Designing an antibody against a Nocardia wallacei DUF1048 protein

The surface this antibody Fv covers on the DUF1048 domain-containing protein from Nocardia wallacei takes in the N-terminus and first helix, a middle stretch of helix and loop, and a patch near the C-terminus. All structures and binding effects here are computational predictions, with no experimental measurements behind them.

Target sequence: MGIRDIVEGKREWRAHMARVKSLPSDYQIVYQEMQKYFFKVGPVELADGSLLSGVVDFFEEGVADGKGVMELIGDDVAAFCDDLIKDSPTYADIYQAAAREATPGTK

Starting design: VH: EVQLVESGGGLVQPGGSLRLSCAASGFPLYGFAIHWVRQAPGKGLEWVAYIFAYKNKISYADSVKGRFTISADTSKNTAYLQMNSLRAEDTAVYYCARVPVLGFLEDLLGDDLDDIYWGQGTLVTVSS VL: DIQMTQSPSSLSASVGDRVTITCRASQSIDDVLAWYQQKPGKAPKLLIYSADILESGVPSRFSGSRSGTDFTLTISSLQPEDFATYYCQQDYNDGWTFGQGTKVEIK

A model of the two together, with the target as the first chain:
Amino acid sequence: MGIRDIVEGKREWRAHMARVKSLPSDYQIVYQEMQKYFFKVGPVELADGSLLSGVVDFFEEGVADGKGVMELIGDDVAAFCDDLIKDSPTYADIYQAAAREATPGTK
Amino acid sequence: EVQLVESGGGLVQPGGSLRLSCAASGFPLYGFAIHWVRQAPGKGLEWVAYIFAYKNKISYADSVKGRFTISADTSKNTAYLQMNSLRAEDTAVYYCARVPVLGFLEDLLGDDLDDIYWGQGTLVTVSS
Amino acid sequence: DIQMTQSPSSLSASVGDRVTITCRASQSIDDVLAWYQQKPGKAPKLLIYSADILESGVPSRFSGSRSGTDFTLTISSLQPEDFATYYCQQDYNDGWTFGQGTKVEIK
């Protein structure tokens, strides 16, 4: 695990984001809100890329079906995101526990 | 602020043991590969081991296999290098370095982080 | 294991000189080679990855090239702050191998 993995990871991520940028503008706005939400919550499925790749796959199908993004996912983006990850552990729980031990008595 | 702080170095006799720590702050250790690299005084760099805790991937240099054990405690955001059966040739400054192997980290952590971030090192001296 | 043979072991040059450092891999490693700069008492700093890609914030006087298993770091016009030791590093296999280093001394 090294420089090669950094380069491959960045290339794969940029290709993923290029797929996002090819979506209609309403889909892009919602995708960015979903990405922001998942980065805040930190589900472990972020690490293998399947969660966000699956979201884009689903959105591309909705576009092909001629649907608007809110028709596809409903009007509560956070509820949809919560349903996608309802059984997943998160990095935030792990990181917050570690951060508390690393900075005792100063916060 | 991102920090990696090595500790646990010191003077030890041949055949002895030490445990080095690599304490991470400002980022979750879980999502990164953590490497140990050592440098003997006046010598070049030598890779020792890595751990990628998310996928439980571990690898060692041949020179340390069977004597050194790398591990991580994600609840403490810390990686460890347990060094047993120490020899004089293990005398070195030991660096830990983090490697952002997950592509989304580029957007999560921002552009102001180096691709490979190194700690300051901890000195291990193996001498009679 | 992959061996990295780096040359020269040391060199002396004047400010403004063109400096060339080479590494040879014992087998094909594609372009999976990095160059590091290390100043006394400091951790290494990544300069070049994937043989010829400059890390962010690194001056453009640094460049890398590849011909088969031969890799070259070039400093086009040596500056006083370029006094350091330089290492090549392969990352092709599951583990790193460094060259033995090249010490660059400013006359």

HC and LC mark the antibody's heavy and light chains, and residues with neither label belong to the target. Numbering runs sequentially along each chain. Every variant is built on the running best and compared with it.

1. Phenylalanine goes in place of HC Pro28, a CDR-H1 residue resting against Tyr95. The replacement is predicted to be neutral, so the starting design remains the running best. The ring reaches Tyr91 as well as Tyr95, but the extra aromatic contact brings no evident gain.

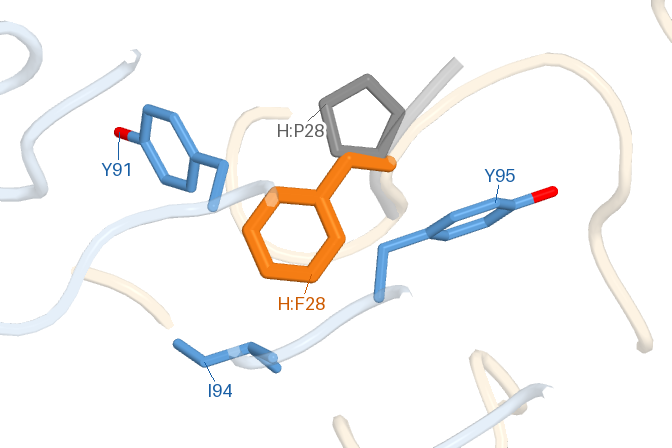
Phenylalanine in place of HC Pro28 near Tyr91, Ile94 and Tyr95, with the old side chain gray, the new one orange and target residues blue. The close-ups each come from a single predicted structure, whose polar contacts are dashed; the text counts only contacts that most of the models share.

2. This variant has lysine in place of HC Pro28, histidine in place of HC Leu102 and arginine in place of HC Leu108. The originals touch Tyr95, Ala47 and Phe39, respectively. Predicted affinity decreases sharply, and the complex cannot be modelled reliably. Putting polar or charged groups at nonpolar contacts is a plausible cause, though no single replacement can be blamed.

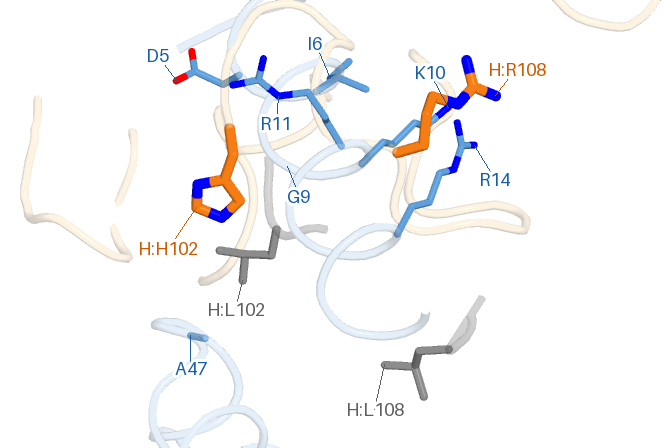
Histidine in place of HC Leu102 and arginine in place of HC Leu108, overlaid on the earlier pose with Lys10, Arg14 and Ala47.

3. Serine in place of HC Asp115 comes with histidine in place of LC Ser50 and glutamate in place of LC Asp94. HC Asp115 lies against Ile6 and forms a salt bridge with Lys10, while the LC residues graze Val7 and Met1, respectively. The set is predicted to be deleterious. Histidine gains contact with Ile3 and Val7, and glutamate still only brushes Met1. Serine keeps Ile6 but loses the salt bridge, which may outweigh the gain.

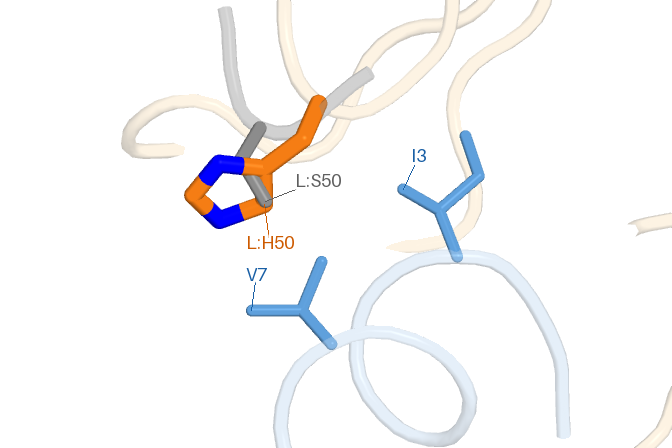
Histidine in place of LC Ser50, beside Ile3 and Val7.

4. In CDR-H2, proline goes in place of HC Phe52, whose ring lies against Met1. Predicted affinity decreases. The binding geometry is uncertain, but proline removes the aromatic surface and restricts the backbone, and either change could disturb the site that holds Met1.

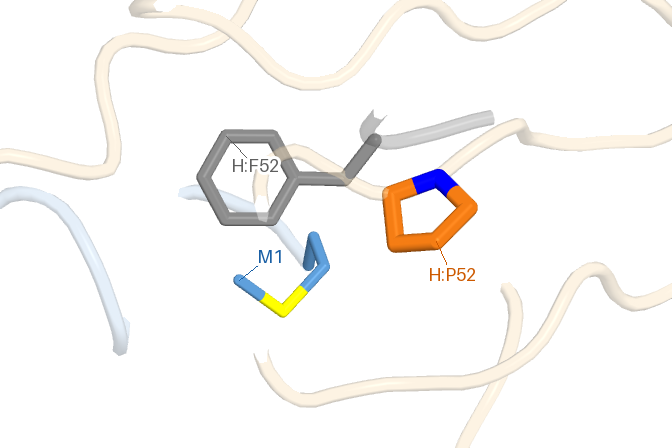
Proline in place of HC Phe52, overlaid on the earlier pose beside Met1.

5. Here isoleucine is in place of HC Gly103, threonine in place of HC Leu108 and phenylalanine in place of LC Tyr92. The glycine skims Gly9, Lys10 and Trp13, the leucine meets Phe39, and the tyrosine touches Arg4, hydrogen bonding to it through its own backbone. Together they are predicted to be deleterious, with no dependable model of the complex. Crowding against the first helix and weaker contact with Phe39 are both possible reasons.

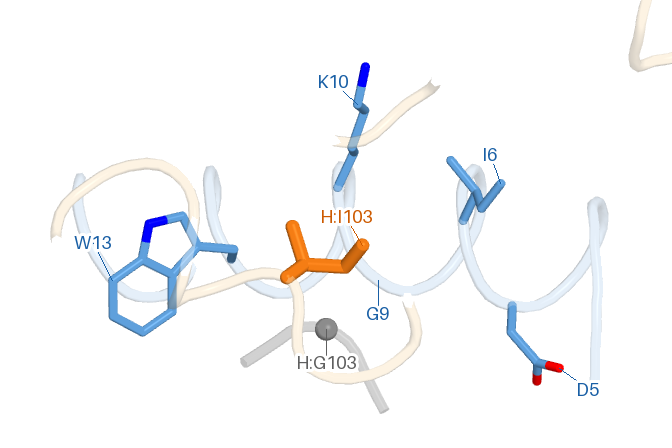
Isoleucine in place of HC Gly103, with Gly9, Lys10 and Trp13.

6. The replacements are threonine in place of HC Pro28, leucine in place of HC Phe52 and glutamate in place of HC Asp107. The first two originals touch Tyr95 and Met1, and the aspartate contacts Phe39 and hydrogen bonds to Trp13. A large decrease in predicted affinity follows. The pose is too uncertain to show why, although losing the ring beside Met1 may again contribute.

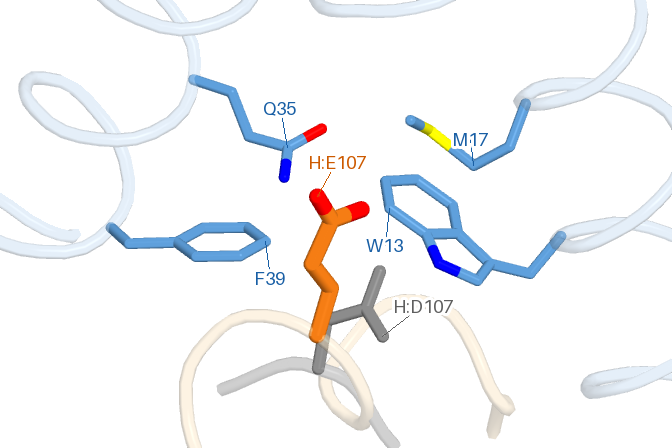
Glutamate in place of HC Asp107, overlaid on the earlier pose with Trp13 and Phe39.

7. Arginine in place of HC Asp115 reverses the charge of the residue that touches Ile6 and pairs with Lys10. This is predicted to be deleterious. No reliable pose emerges, but a positive side chain cannot form that salt bridge and may repel the lysine. Together with variant 3, this suggests that the acid matters.

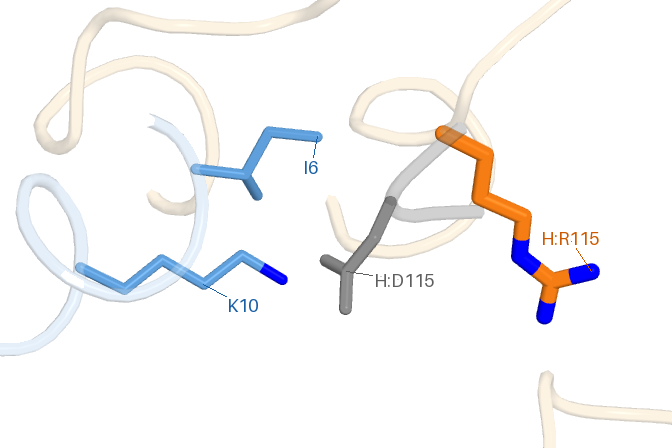
Arginine in place of HC Asp115, with Ile6 and Lys10.

8. Aspartate goes in place of HC Leu102, the CDR-H3 residue against Ala47. Predicted affinity decreases steeply, and the antibody's placement becomes uncertain. A carboxylate is costly to strip of water beside a methyl group, and nearby Asp5 and Asp48 may repel it.

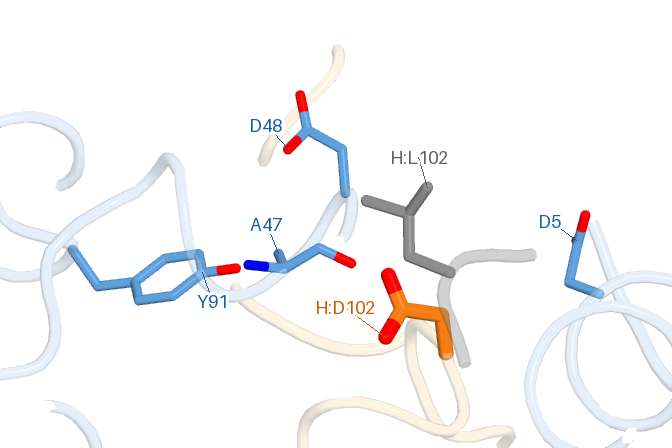
Aspartate in place of HC Leu102, with Asp5, Ala47 and Asp48.

9. Phenylalanine goes in place of HC Gly31, a CDR-H1 residue with no consistent target contact. Predicted affinity increases, and this variant becomes the running best. The ring settles against Gly42 and the pose shifts, separating HC Asn77 from Ala98 and loosening LC Asp91 from Ile3. Filling unused space with a nonpolar surface probably more than repays those losses.

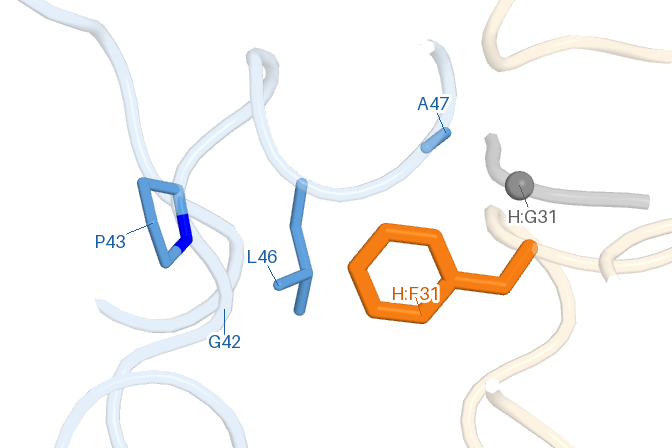
Phenylalanine in place of HC Gly31, near Gly42, Pro43, Leu46 and Ala47.

10. This variant combines phenylalanine in place of HC Tyr50, glutamate in place of HC Tyr54 and glycine in place of HC Asp107. HC Tyr50 touches Met1, HC Tyr54 touches Val44 and Ala47 and hydrogen bonds to the Val44 backbone, and HC Asp107 bonds to Trp13. The combination is predicted to be deleterious. The Met1 contact survives, but both hydrogen bonds go. As the pose shifts, HC Phe104 leaves Phe39 and Leu46 for His16, Gly49 and Leu52, and HC Glu106 loses its salt bridge with Arg14. The cost may be spread across these changes.

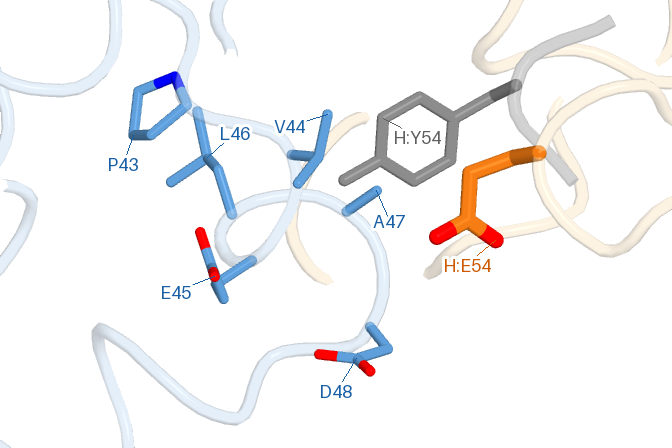
Glutamate in place of HC Tyr54, beside Val44, Ala47 and Asp48.

11. Next come phenylalanine in place of HC Tyr54, serine in place of HC Gly103 and glutamate in place of HC Asp107. The originals bond to Val44, skim the first helix and bond to Trp13, respectively. Predicted affinity is about unchanged, and the running best stands. The old hydrogen bonds vanish, and HC Phe104 and HC Glu106 again lose their partners. However, serine bonds to the backbone of Ile6 and Lys10, phenylalanine reaches Asp48, and HC Lys55 forms a salt bridge with Asp48. Gains and losses seem to cancel.

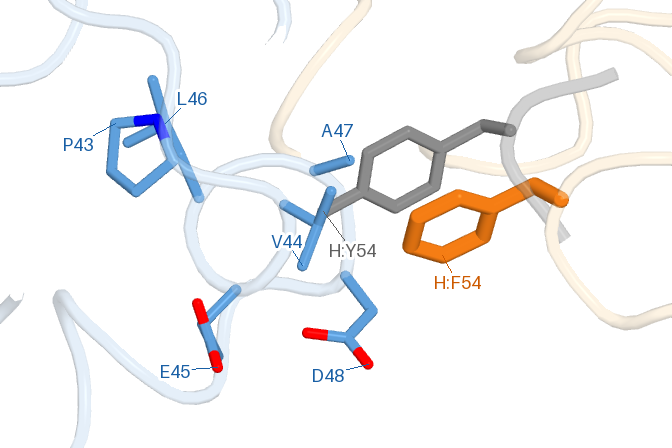
Phenylalanine in place of HC Tyr54, beside Val44, Ala47 and Asp48.

12. Alanine goes in place of HC Pro100, which sits against Ile6 in CDR-H3. The replacement is predicted to be beneficial and joins the running best. Alanine itself hardly reaches Ile6, but the pose shifts. HC Glu106 pairs with Lys10, and LC Val32 and LC Ala34 take over contact with Ile3 from HC Ile116 and LC Leu46, while LC Asp91 loses its bond to Arg4. Removing the proline ring may let the loop seat better.

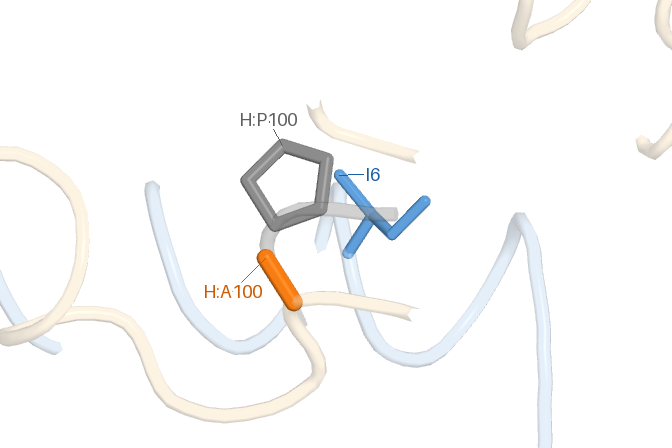
Alanine in place of HC Pro100, next to Ile6.

13. Phenylalanine in place of HC Leu102 enlarges the side chain facing Ala47. The effect is predicted to be neutral, and the leucine stays. The ring keeps the same contact without adding another. Given variants 2 and 8, nonpolar character seems more important here than exact shape.

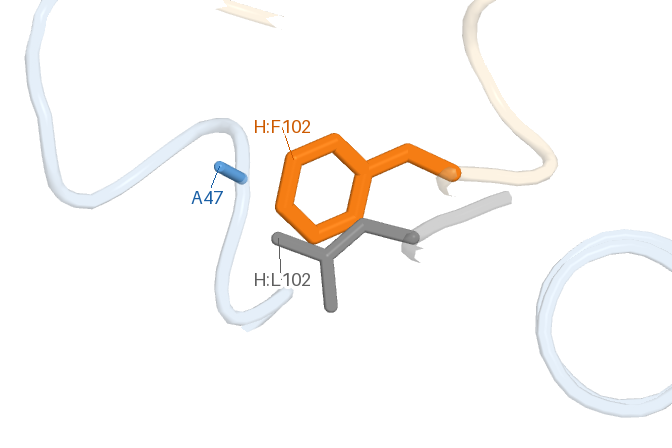
Phenylalanine in place of HC Leu102, next to Ala47.

14. Glutamine goes in place of HC Gly103, which lightly touches Gly9, Lys10 and Trp13. Predicted affinity decreases markedly. Glutamine presses against Gly9 and Lys10, while HC Glu106 loses Lys10 and Trp13, and HC Tyr30 loses Val44. The gap probably has room only for a small residue, consistent with the serine variant holding level and the isoleucine variant falling behind.

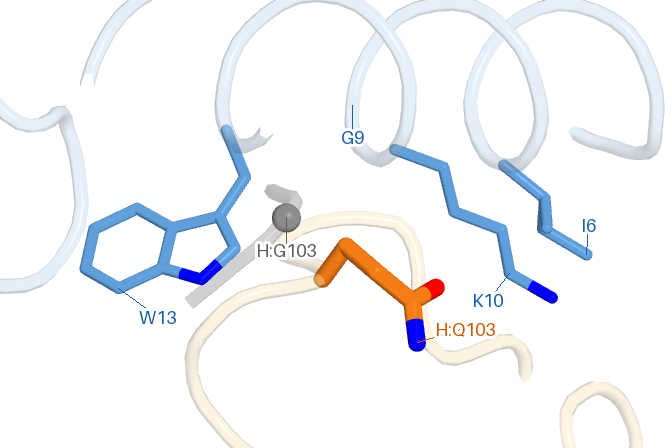
Glutamine in place of HC Gly103, with Gly9, Lys10 and Trp13.

15. This variant has isoleucine in place of HC Leu29, serine in place of HC Tyr54 and isoleucine in place of LC Val32. The leucine has no lasting target contact, the tyrosine now touches Ala47 and hydrogen bonds to Asp48, and the valine meets Ile3. Predicted affinity increases, and all three are carried forward. HC Ile29 stays off the target, and serine gives up the Asp48 bonds. LC Ile32 spans Ile3 and Arg4, while LC Asp91 and LC Trp96 engage Gly2. A closer fit around the N-terminus may explain the gain, even though LC Asp91 approaches the like-charged Asp5, but no replacement is isolated.

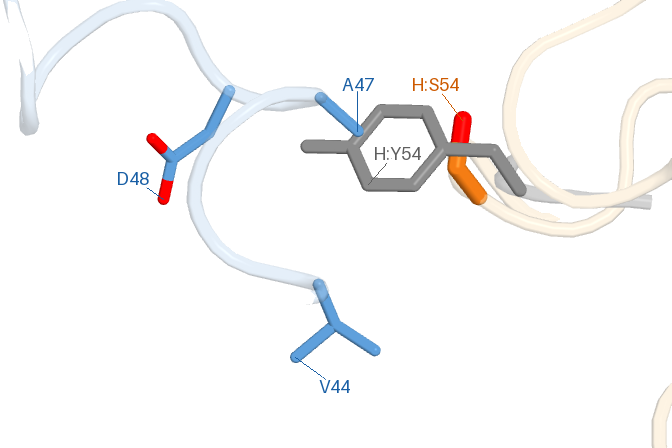
Serine in place of HC Tyr54, near Val44, Ala47 and Asp48.

Variant 15 is the best overall, carrying HC Ile29, HC Phe31, HC Ser54, HC Ala100 and LC Ile32. Its interface is modelled with confidence, and its predicted affinity is far above that of the starting design.

Final design: VH: EVQLVESGGGLVQPGGSLRLSCAASGFPIYFFAIHWVRQAPGKGLEWVAYIFASKNKISYADSVKGRFTISADTSKNTAYLQMNSLRAEDTAVYYCARVAVLGFLEDLLGDDLDDIYWGQGTLVTVSS VL: DIQMTQSPSSLSASVGDRVTITCRASQSIDDILAWYQQKPGKAPKLLIYSADILESGVPSRFSGSRSGTDFTLTISSLQPEDFATYYCQQDYNDGWTFGQGTKVEIK

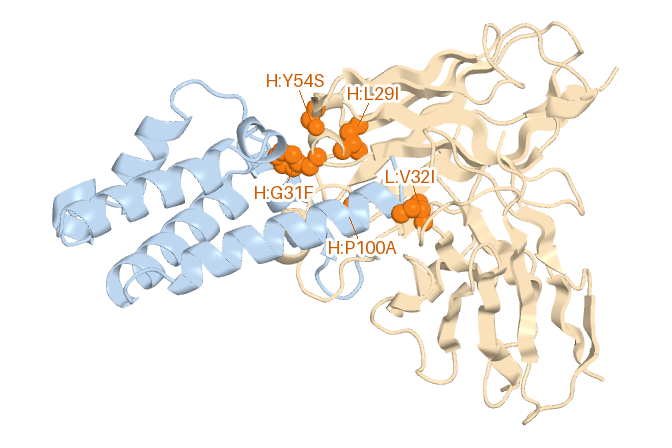
The final complex, with the target pale blue, the antibody pale orange and side chains that differ from the start as orange spheres.

The predictions favor a binder that wraps the target's N-terminus. Aromatic HC Tyr50 and HC Phe52 flank Met1, nonpolar residues such as LC Ile32 and HC Val99 cover Ile3 and Ile6, and HC His35, LC Asp91 and LC Trp96 hydrogen bond to the exposed backbone. Lys10 is best met by acids, at HC Asp115 and HC Glu106.

Elsewhere the models favor mostly hydrophobic contact. HC Phe104 and HC Leu108 cover Trp13 and Phe39, leucine or phenylalanine at HC 102 faces Ala47, and HC Phe31 ends up against Leu46, Ala47 and Tyr91. Alanine is preferred to proline at HC 100, while HC 54 can do without its ring. The predictions argue against charge at HC 102, bulk at HC 103, proline at HC 52 and a positive side chain facing Lys10.